# Designing a Nanobody Against an S24 Family Peptidase

The target was an S24 family peptidase from Thermaceae, possibly a single domain of it. Its site spanned strands and loops, mixing nonpolar, aromatic and charged side chains. All structures and outcomes here were predicted by computation, and none came from an assay.

Target sequence: MARYRIPVVDAGAGPPMWSEEAEYIVLHIPELRGKSERELFAVRVHGDSMEPTLKERDVVVFWTQGAVEPGRIVAVHVHWDGVVIKRLQRHGDTWYLYSDNPEHPPVPLHEADKVLGVAVNLVRKI

Starting nanobody: QVQLVESGGGLVQAGGSLRLSCAASGRIVYIFTMGWFRQAPGKEREFVAAIKWSSGSTYYADSVKGRFTISRDNAKNTVYLQMNSLKPEDTAVYYCAALAVVEEGDKLVVQYYWGQGTQVTVSS

Computed backbone of the complex, before any changes:
């Protein structure tokens, strides 16, 4: 029964608890079986661009080695905007970053952008 | 291998100023956050300041707010701590820290990194 300590890489909320006790979530779930702790990170959702799929304050776990496939939710470094959470789609030979909230229009994935990981788990507190 | 190298520590009179620098080097894909911690003898390591790399948002411990300023140079992967109005209570070893995505071979990994620390001594 594997225990995973997964760092939370916060895009906007208050001061990080840094040091050897940096902010982590701890998960004991079978969906992470076979993945290395060092290949996982978590992002706290801010804003509404991925609603209704992801909601404000959701914590999404990303795997850095996940296959980049159409329809996957990704954490992507966008050169001018930092790290965002989007849905990856392909139209012909071009990849696009979609928001699940239609009020946020899709944008093409540029060569300077970097997919950092693919979503593999969602932690939501009711 | 990622390295964080601090510089700028030293001895300073109370009321004086120092500027610390920390440069990150290695196969860094993305820095999420960089910041500073400090540890005085016999005390626990405590948070001082942090900066979110992309947004530039800054965070400070209450004990340094208004006196210390954190800043960054994205092109150099470098964070700075300007320390003004120094007090004897600021005497500590100051550690740089970063949370980053790095390349290890053909894999991406996410880790916290720490520098070796730089001594700041404030005399009365």
């Amino acid at each position: 029964m594997a225990r995973y300590r997964i760092p939370v890489v916060d895009a906007g909320a208050g001061p990080p608890m840094w040091s050897e006790e940096a902010e982590y979530i701890v998960l004991h779930i079978p969906e992470l079986r076979g993945k290395s702790e060092r290949e996982l990170f978590a992002v706290r959702v801010h804003g509404d661009s991925m609603e209704p799929t992801l909601k404000e304050r959701d914590v999404v776990v990303f795997w850095t080695q996940g296959a980049v496939e159409p329809g996957r939710i990704v954490a992507v470094h966008v050169h001018w905007d930092g790290v965002v959470i989007k849905r990856l789609q392909r139209h012909g030979d071009t990849w696009y970053l979609y928001s699940d909230n239609p009020e946020h229009p899709p944008v093409p994935l540029h060569e300077a952008d970097k997919v950092l990981g693919v979503a593999v788990n969602l932690v939501r507190k009711i | 291998q990622v390295q964080l190298v601090e510089s700028g520590g030293g001895l300073v009179q109370a009321g004086g100023s120092l500027r610390l620098s920390c440069a990150a080097s290695g196969r860094i894909v993305y820095i999420f956050t960089m910041g500073w911690f400090r540890q005085a003898p016999g005390k626990e390591r405590e948070f001082v300041a942090a900066i979110k790399w992309s947004s530039g948002s800054t965070y400070y411990a209450d004990s340094v707010k208004g006196r210390f300023t954190i800043s960054r140079d994205n092109a150099k992967n470098t964070v700075y701590l300007q320390m003004n109005s120094l007090k004897p209570e600021d005497t500590a070893v100051y550690y740089c820290a970063a949370l980053a995505v790095v390349e290890e071979g053909d894999k991406l990994v996410v880790q916290y990194y720490w520098g070796q620390g730089t001594q700041v001594t404030v005399s009365s």

Residues are numbered sequentially along each chain, not by an antibody scheme. Each variant was built on the incumbent, the best design so far, and compared with it. Substitutions always refer to the nanobody.

## 1. Serine 54 to arginine

Ser54, in CDR2, grazed target Gly82. Its replacement with arginine was computed to be unfavorable, and the incumbent stayed. No reliable binding pose emerged, perhaps because the long, charged side chain could not be accommodated.

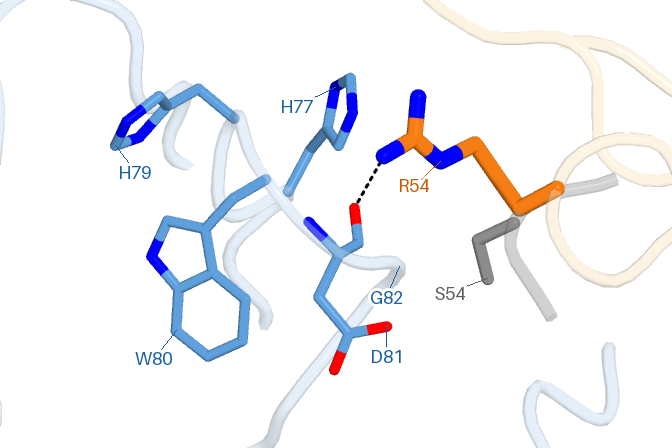
Serine 54 to arginine near target His77, Trp80 and Gly82, with the old side chain gray, the new one orange and target residues blue. Only one of the repeated predictions is pictured each time, with dashes for its possible hydrogen bonds; only those that persist from model to model count as bonds in the text.

## 2. Positions 59, 99, 108 and 112

This variant combined tyrosine 59 to lysine in CDR2 with leucine 99 to methionine, leucine 108 to tyrosine and tyrosine 112 to threonine in CDR3. On the target, Tyr59 had touched Gly14 and Pro15, Leu99 had met Val9, and Tyr112 had rested against Trp18, Ala22 and Tyr24. Leu108 had contacted Thr64 and formed backbone hydrogen bonds with Thr64 and Gln65.

The set was computed to be neutral and was not kept. Lys59 met target Pro16, Met99 added Pro7, and Thr112 only brushed Trp18. Tyr108 preserved the backbone bonds. Gains and losses may have cancelled.

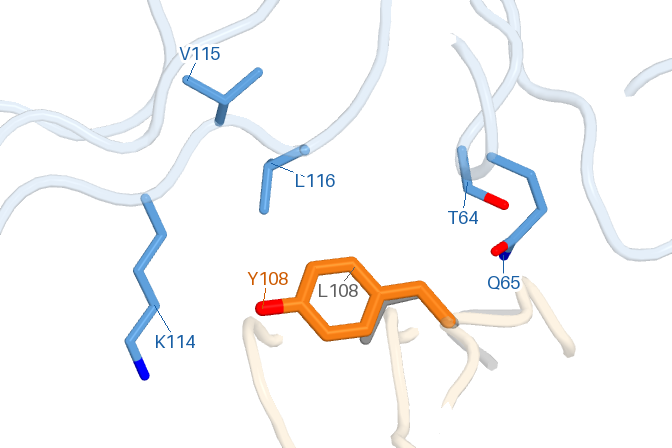
Leucine 108 to tyrosine beside target Thr64 and Gln65.

## 3. Positions 32, 34, 107 and 108

CDR1 received phenylalanine 32 to methionine and methionine 34 to glutamine, while CDR3 received lysine 107 to arginine and leucine 108 to valine. Phe32 had nestled among target Val9, Phe41, Val83 and Leu116, and Met34 had grazed Trp18. Lys107 had touched Gln65 and formed a salt bridge with Glu39, while Leu108 bonded to Thr64 and Gln65.

Computed to be unfavorable, the combination was discarded. It gave no dependable pose, and no single substitution could be blamed.

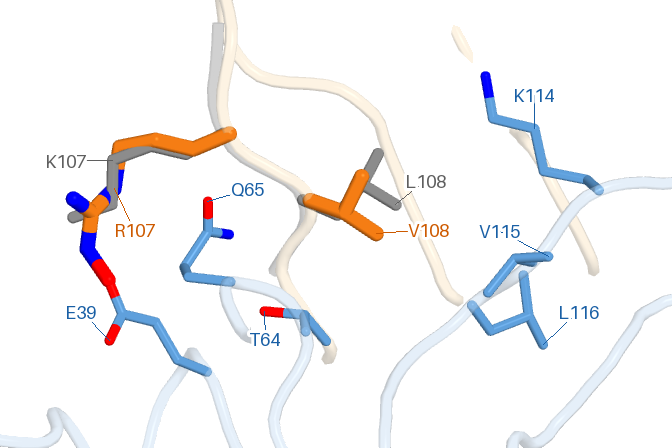
Leucine 108 to valine and lysine 107 to arginine near target Glu39, Thr64 and Gln65.

## 4. Alanine 50 to phenylalanine

Ala50, in CDR2, lay at the edge of contact with target Pro16. Phenylalanine was computed to be neutral, leaving the incumbent in place. The ring reached target Trp18, but nanobody Thr33 lost that residue and Tyr59 lost Gly14 and Pro15, an apparently even trade.

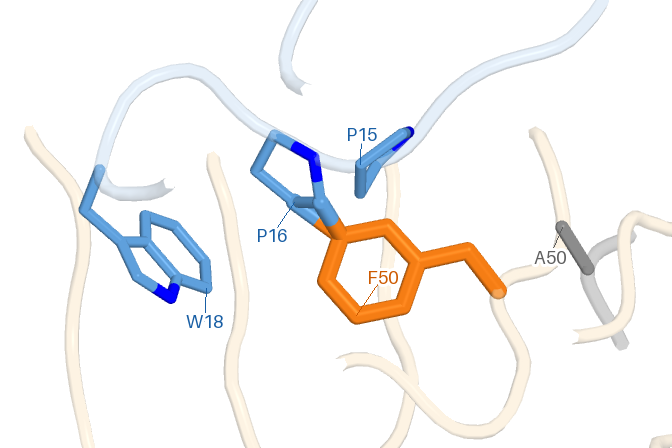
Alanine 50 to phenylalanine near target Pro16 and Trp18.

## 5. Glutamine 111 to tryptophan

Gln111, in CDR3, hydrogen-bonded to target Arg38. Tryptophan was computed to make no real difference and was not retained. It lay against Arg38, possibly replacing the bond with comparable packing, while nanobody Tyr112 lost target Ala22.

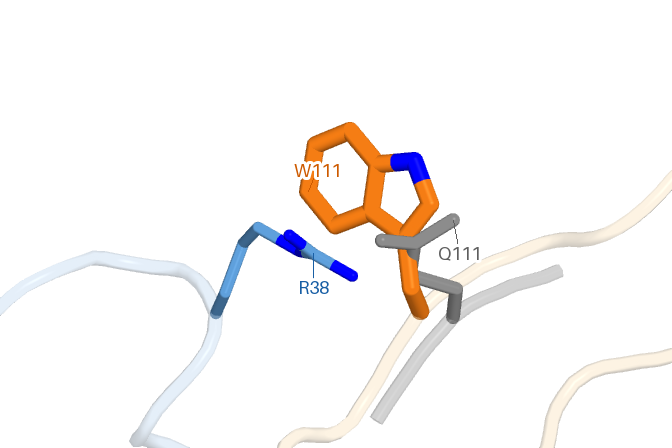
Glutamine 111 to tryptophan beside target Arg38.

## 6. Glutamate 104 to lysine

Glu104, in CDR3, formed a salt bridge with target Arg38. The charge reversal was computed to be unfavorable and was dropped. No trustworthy pose remained, plausibly because attraction to the arginine had become repulsion.

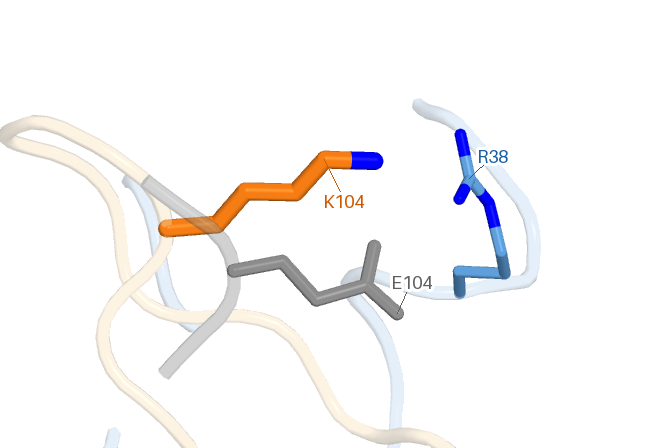
Glutamate 104 to lysine beside target Arg38.

## 7. Tyrosine 30 to valine

Tyr30, in CDR1, leaned on target His77 and Val83. Valine was computed to be favorable, and this variant became the incumbent. Val30 kept His77 and exchanged Val83 for Leu116, although nanobody Leu99 lost target Val9. A compact, nonpolar side chain probably fitted this patch better.

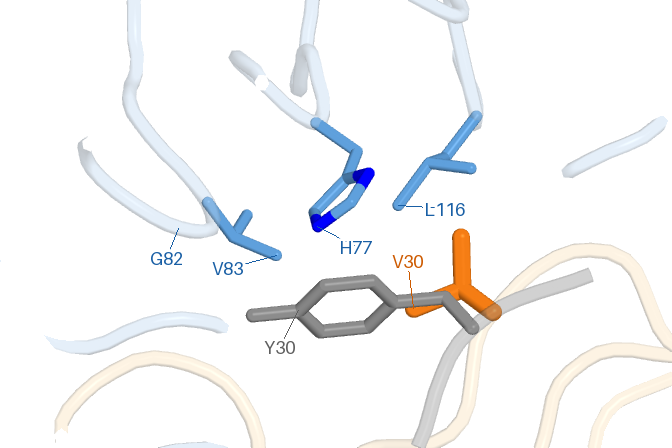
Tyrosine 30 to valine among target His77, Val83 and Leu116.

## 8. Glycine 35 to lysine

Gly35, in CDR1, had marginal contact with target Trp18. With lysine, the outcome was computed to be neutral, so glycine remained. Lys35 formed a salt bridge with target Glu23, which also hydrogen-bonded to nanobody Tyr112. However, nanobody Thr33, Phe37 and Ala97 lost Trp18, which may have offset the gain.

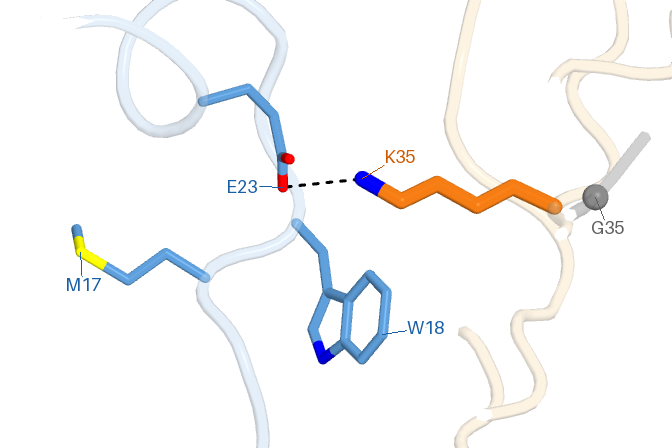
Glycine 35 to lysine near target Trp18 and Glu23.

## 9. Threonine 33 to valine

Thr33, in CDR1, rested on target Trp18. Valine was computed to be neither favorable nor unfavorable and was set aside. Similar in shape, it kept the contact, suggesting that the hydroxyl mattered little.

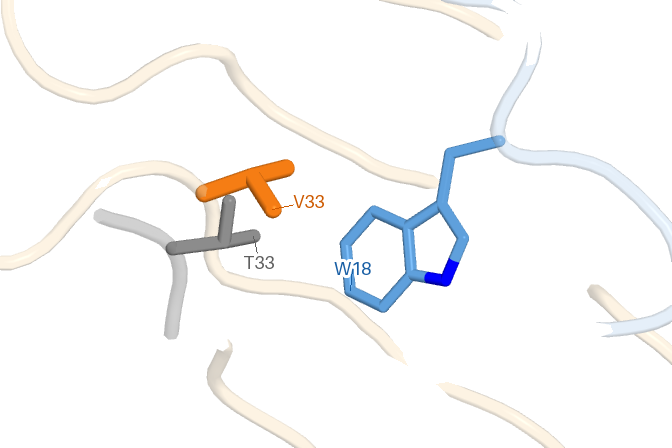
Threonine 33 to valine against target Trp18.

## 10. Positions 32, 52, 108 and 109

The substitutions were phenylalanine 32 to methionine, lysine 52 to tyrosine, leucine 108 to aspartate and valine 109 to glutamine. Phe32 had contacted target Val9, Val83 and Leu116. Lys52, in CDR2, had touched Asp10 and hydrogen-bonded to the Ala11 backbone. In CDR3, Leu108 had bonded to Thr64 and Gln65, and Val109 had lain against Arg38.

Together they were computed to be strongly unfavorable and were abandoned. No credible pose was found. Lost nonpolar packing and the removal of a positive charge near target Asp10 were possible, inseparable causes.

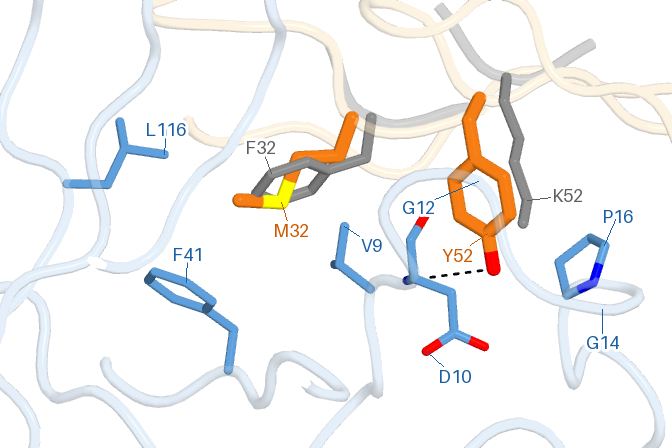
Lysine 52 to tyrosine and phenylalanine 32 to methionine near target Val9, Asp10, Phe41 and Leu116.

## 11. Phenylalanine 32 to tyrosine

Phe32 sat against target Val9, Val83 and Leu116. Adding a single hydroxyl was computed to be strongly unfavorable, so phenylalanine stayed. The variant had no reliable pose, suggesting that this hydrophobic cluster offered the hydroxyl neither room nor a bonding partner.

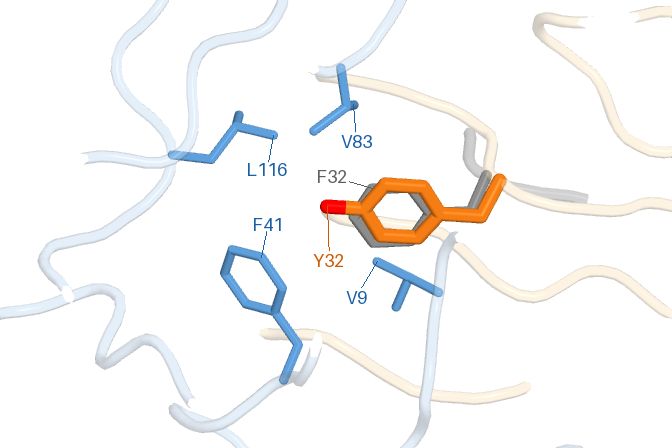
Phenylalanine 32 to tyrosine among target Val9, Phe41, Val83 and Leu116.

## 12. Positions 29, 32, 109 and 112

Valine 29 to threonine, in CDR1, joined phenylalanine 32 to tyrosine, valine 109 to threonine and tyrosine 112 to phenylalanine. On the target, Val29 had touched Lys114, Phe32 the hydrophobic cluster, Val109 Arg38, and Tyr112 both Trp18 and Tyr24.

The variant was computed to be strongly unfavorable and was rejected. No pose could be trusted. Tyr32 alone had done as much, so the other substitutions could not be judged.

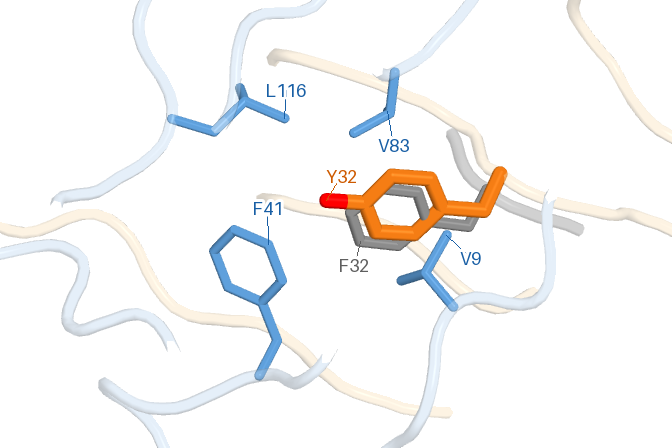
Phenylalanine 32 to tyrosine near target Val9, Phe41, Val83 and Leu116.

## 13. Leucine 108 to arginine

Leu108 touched target Thr64 and made backbone hydrogen bonds with Thr64 and Gln65. Arginine was computed to be neutral, and the incumbent stood. Arg108 kept these contacts and bonded to the target Val115 backbone, while nanobody Val29 and Ser54 gained hydrogen bonds to target Lys114 and His77. The contacts did not explain the lack of benefit.

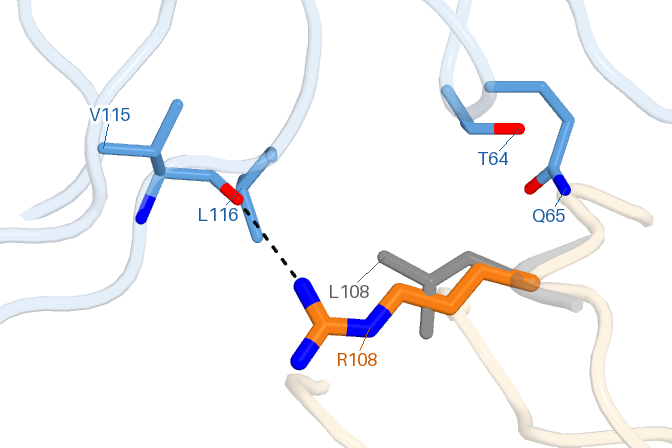
Leucine 108 to arginine near target Thr64, Gln65 and Val115.

## 14. Threonine 33 to isoleucine

Thr33 still lay against target Trp18. Isoleucine, computed to have little effect, was not adopted. It touched target Pro16 as well as Trp18, so this position seemed to tolerate different β-branched residues.

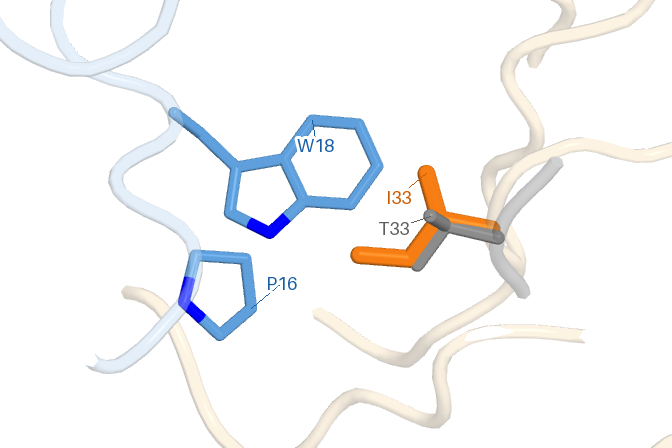
Threonine 33 to isoleucine beside target Pro16 and Trp18.

## 15. Leucine 99 to threonine

Leu99 only skimmed target Val9 and Trp18. The change to threonine was computed to be unfavorable and was discarded. Thr99 reached target Pro7 and nanobody Phe32 gained Phe41, but nanobody Ala97 and Tyr112 lost Trp18, and Lys107 lost its salt bridge with Glu39. Leucine may have supported the shape of CDR3.

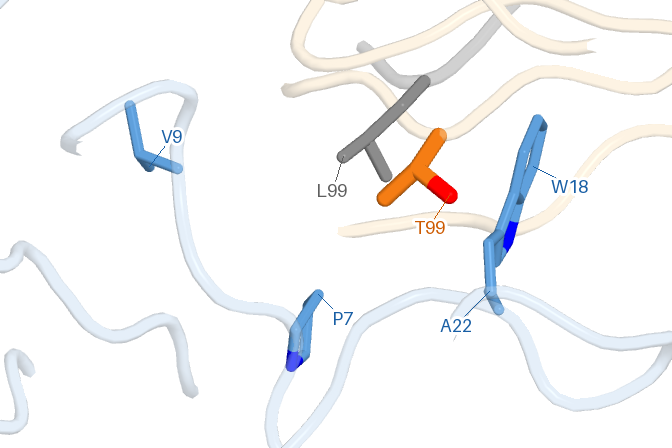
Leucine 99 to threonine near target Pro7, Val9 and Trp18.

## 16. Methionine 34 to valine

Met34 made glancing contact with target Trp18. Valine was computed to be neutral and was not carried forward. It had no persistent target contact, consistent with a minor role at the interface.

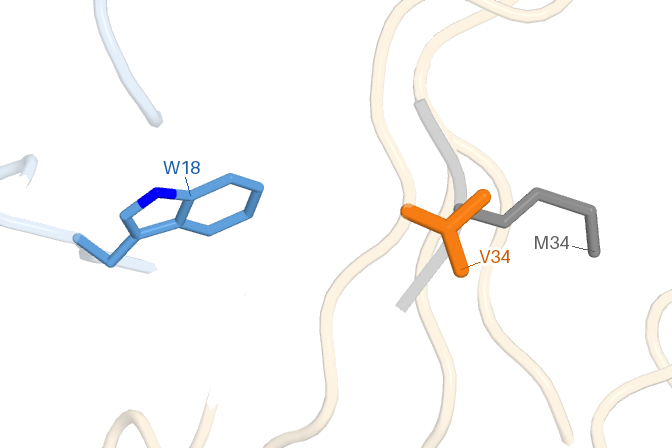
Methionine 34 to valine near target Trp18.

## 17. Positions 35, 59, 110 and 111

This variant combined glycine 35 to lysine, tyrosine 59 to leucine, valine 110 to isoleucine and glutamine 111 to glutamate. Gly35 had grazed target Trp18, and Tyr59 had touched Gly14. Val110, in CDR3, had contacted Phe41 and paired backbones with Arg38, to which Gln111 hydrogen-bonded.

The set was computed to be favorable and became the incumbent. Lys35 and Glu111 formed salt bridges with target Glu23 and Arg38, respectively, and Ile110 added Pro7 to the valine's contacts. The pose shifted, and target Trp18 traded nanobody Phe37, Ala97 and Tyr112 for Lys52 and Leu59. Charge pairing and repacking may both have helped, but no substitution could be credited individually, and Lys35 alone had been neutral.

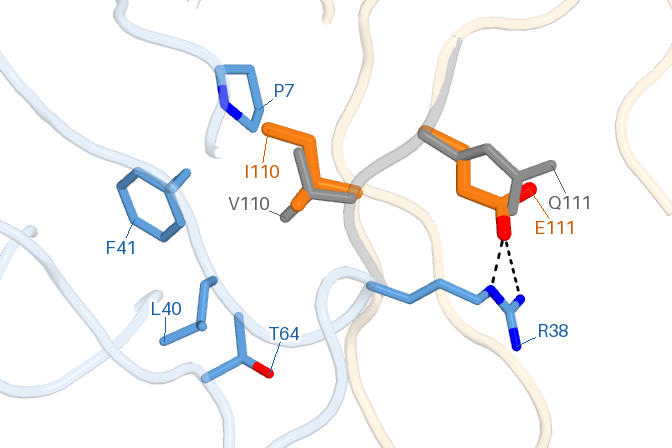
Valine 110 to isoleucine and glutamine 111 to glutamate near target Pro7, Arg38 and Phe41.

## 18. Tyrosine 112 to asparagine

Tyr112 now only brushed target Glu23 and Tyr24. Asparagine was computed to be favorable and was kept. Asn112 hydrogen-bonded to target Tyr24, so a small polar group apparently served the shifted pose better than an underused ring.

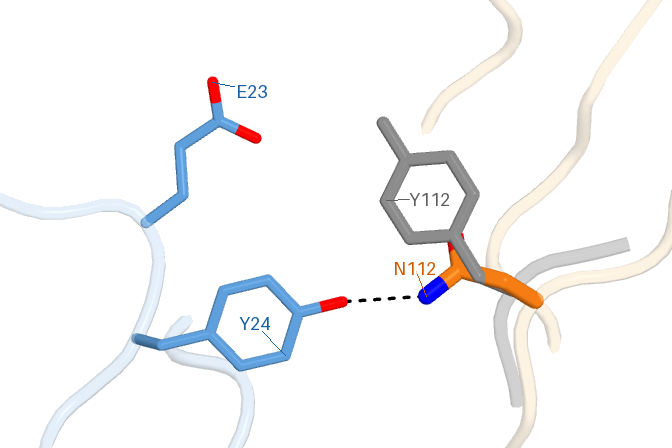
Tyrosine 112 to asparagine near target Glu23 and Tyr24.

This variant was the best overall, carrying Val30, Lys35, Leu59, Ile110, Glu111 and Asn112. It was computed to be far more favorable than the start, with a confidently predicted interface.

Final nanobody: QVQLVESGGGLVQAGGSLRLSCAASGRIVVIFTMKWFRQAPGKEREFVAAIKWSSGSTLYADSVKGRFTISRDNAKNTVYLQMNSLKPEDTAVYYCAALAVVEEGDKLVIENYWGQGTQVTVSS

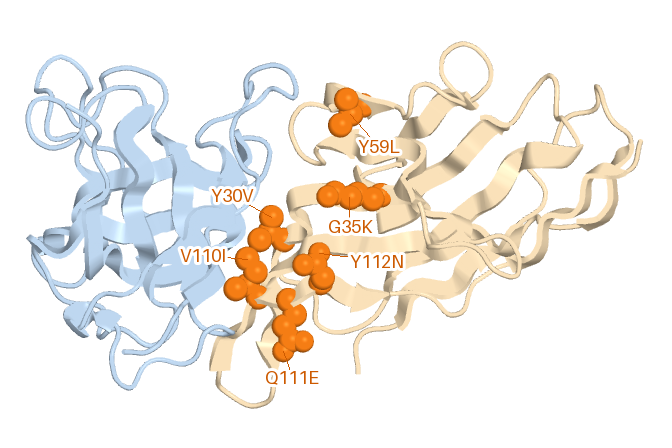
The final complex, with the target pale blue, the nanobody pale orange and side chains differing from the start as orange spheres.

## What the predictions favored

The predictions favored nonpolar CDR1 side chains on the target's hydrophobic cluster: Phe32 against Val9 and Val83, and a compact Val30 against His77 and Leu116. They favored an acidic residue at 104 facing target Arg38, and a small hydrogen-bonding residue at 112 facing Tyr24 in the final pose.

The best design also paired Glu111, Lys35 and Lys52 with target Arg38, Glu23 and Asp10, and placed Leu59 on Trp18 and Ile110 on Pro7 and Phe41, although none of these was shown to help alone. Backbone hydrogen bonds at 108 and 110 held CDR3 to the target, while side chains at 33, 34 and 108 tolerated some change.

The predictions argued against tyrosine at 32, arginine at 54, threonine at 99 and lysine at 104.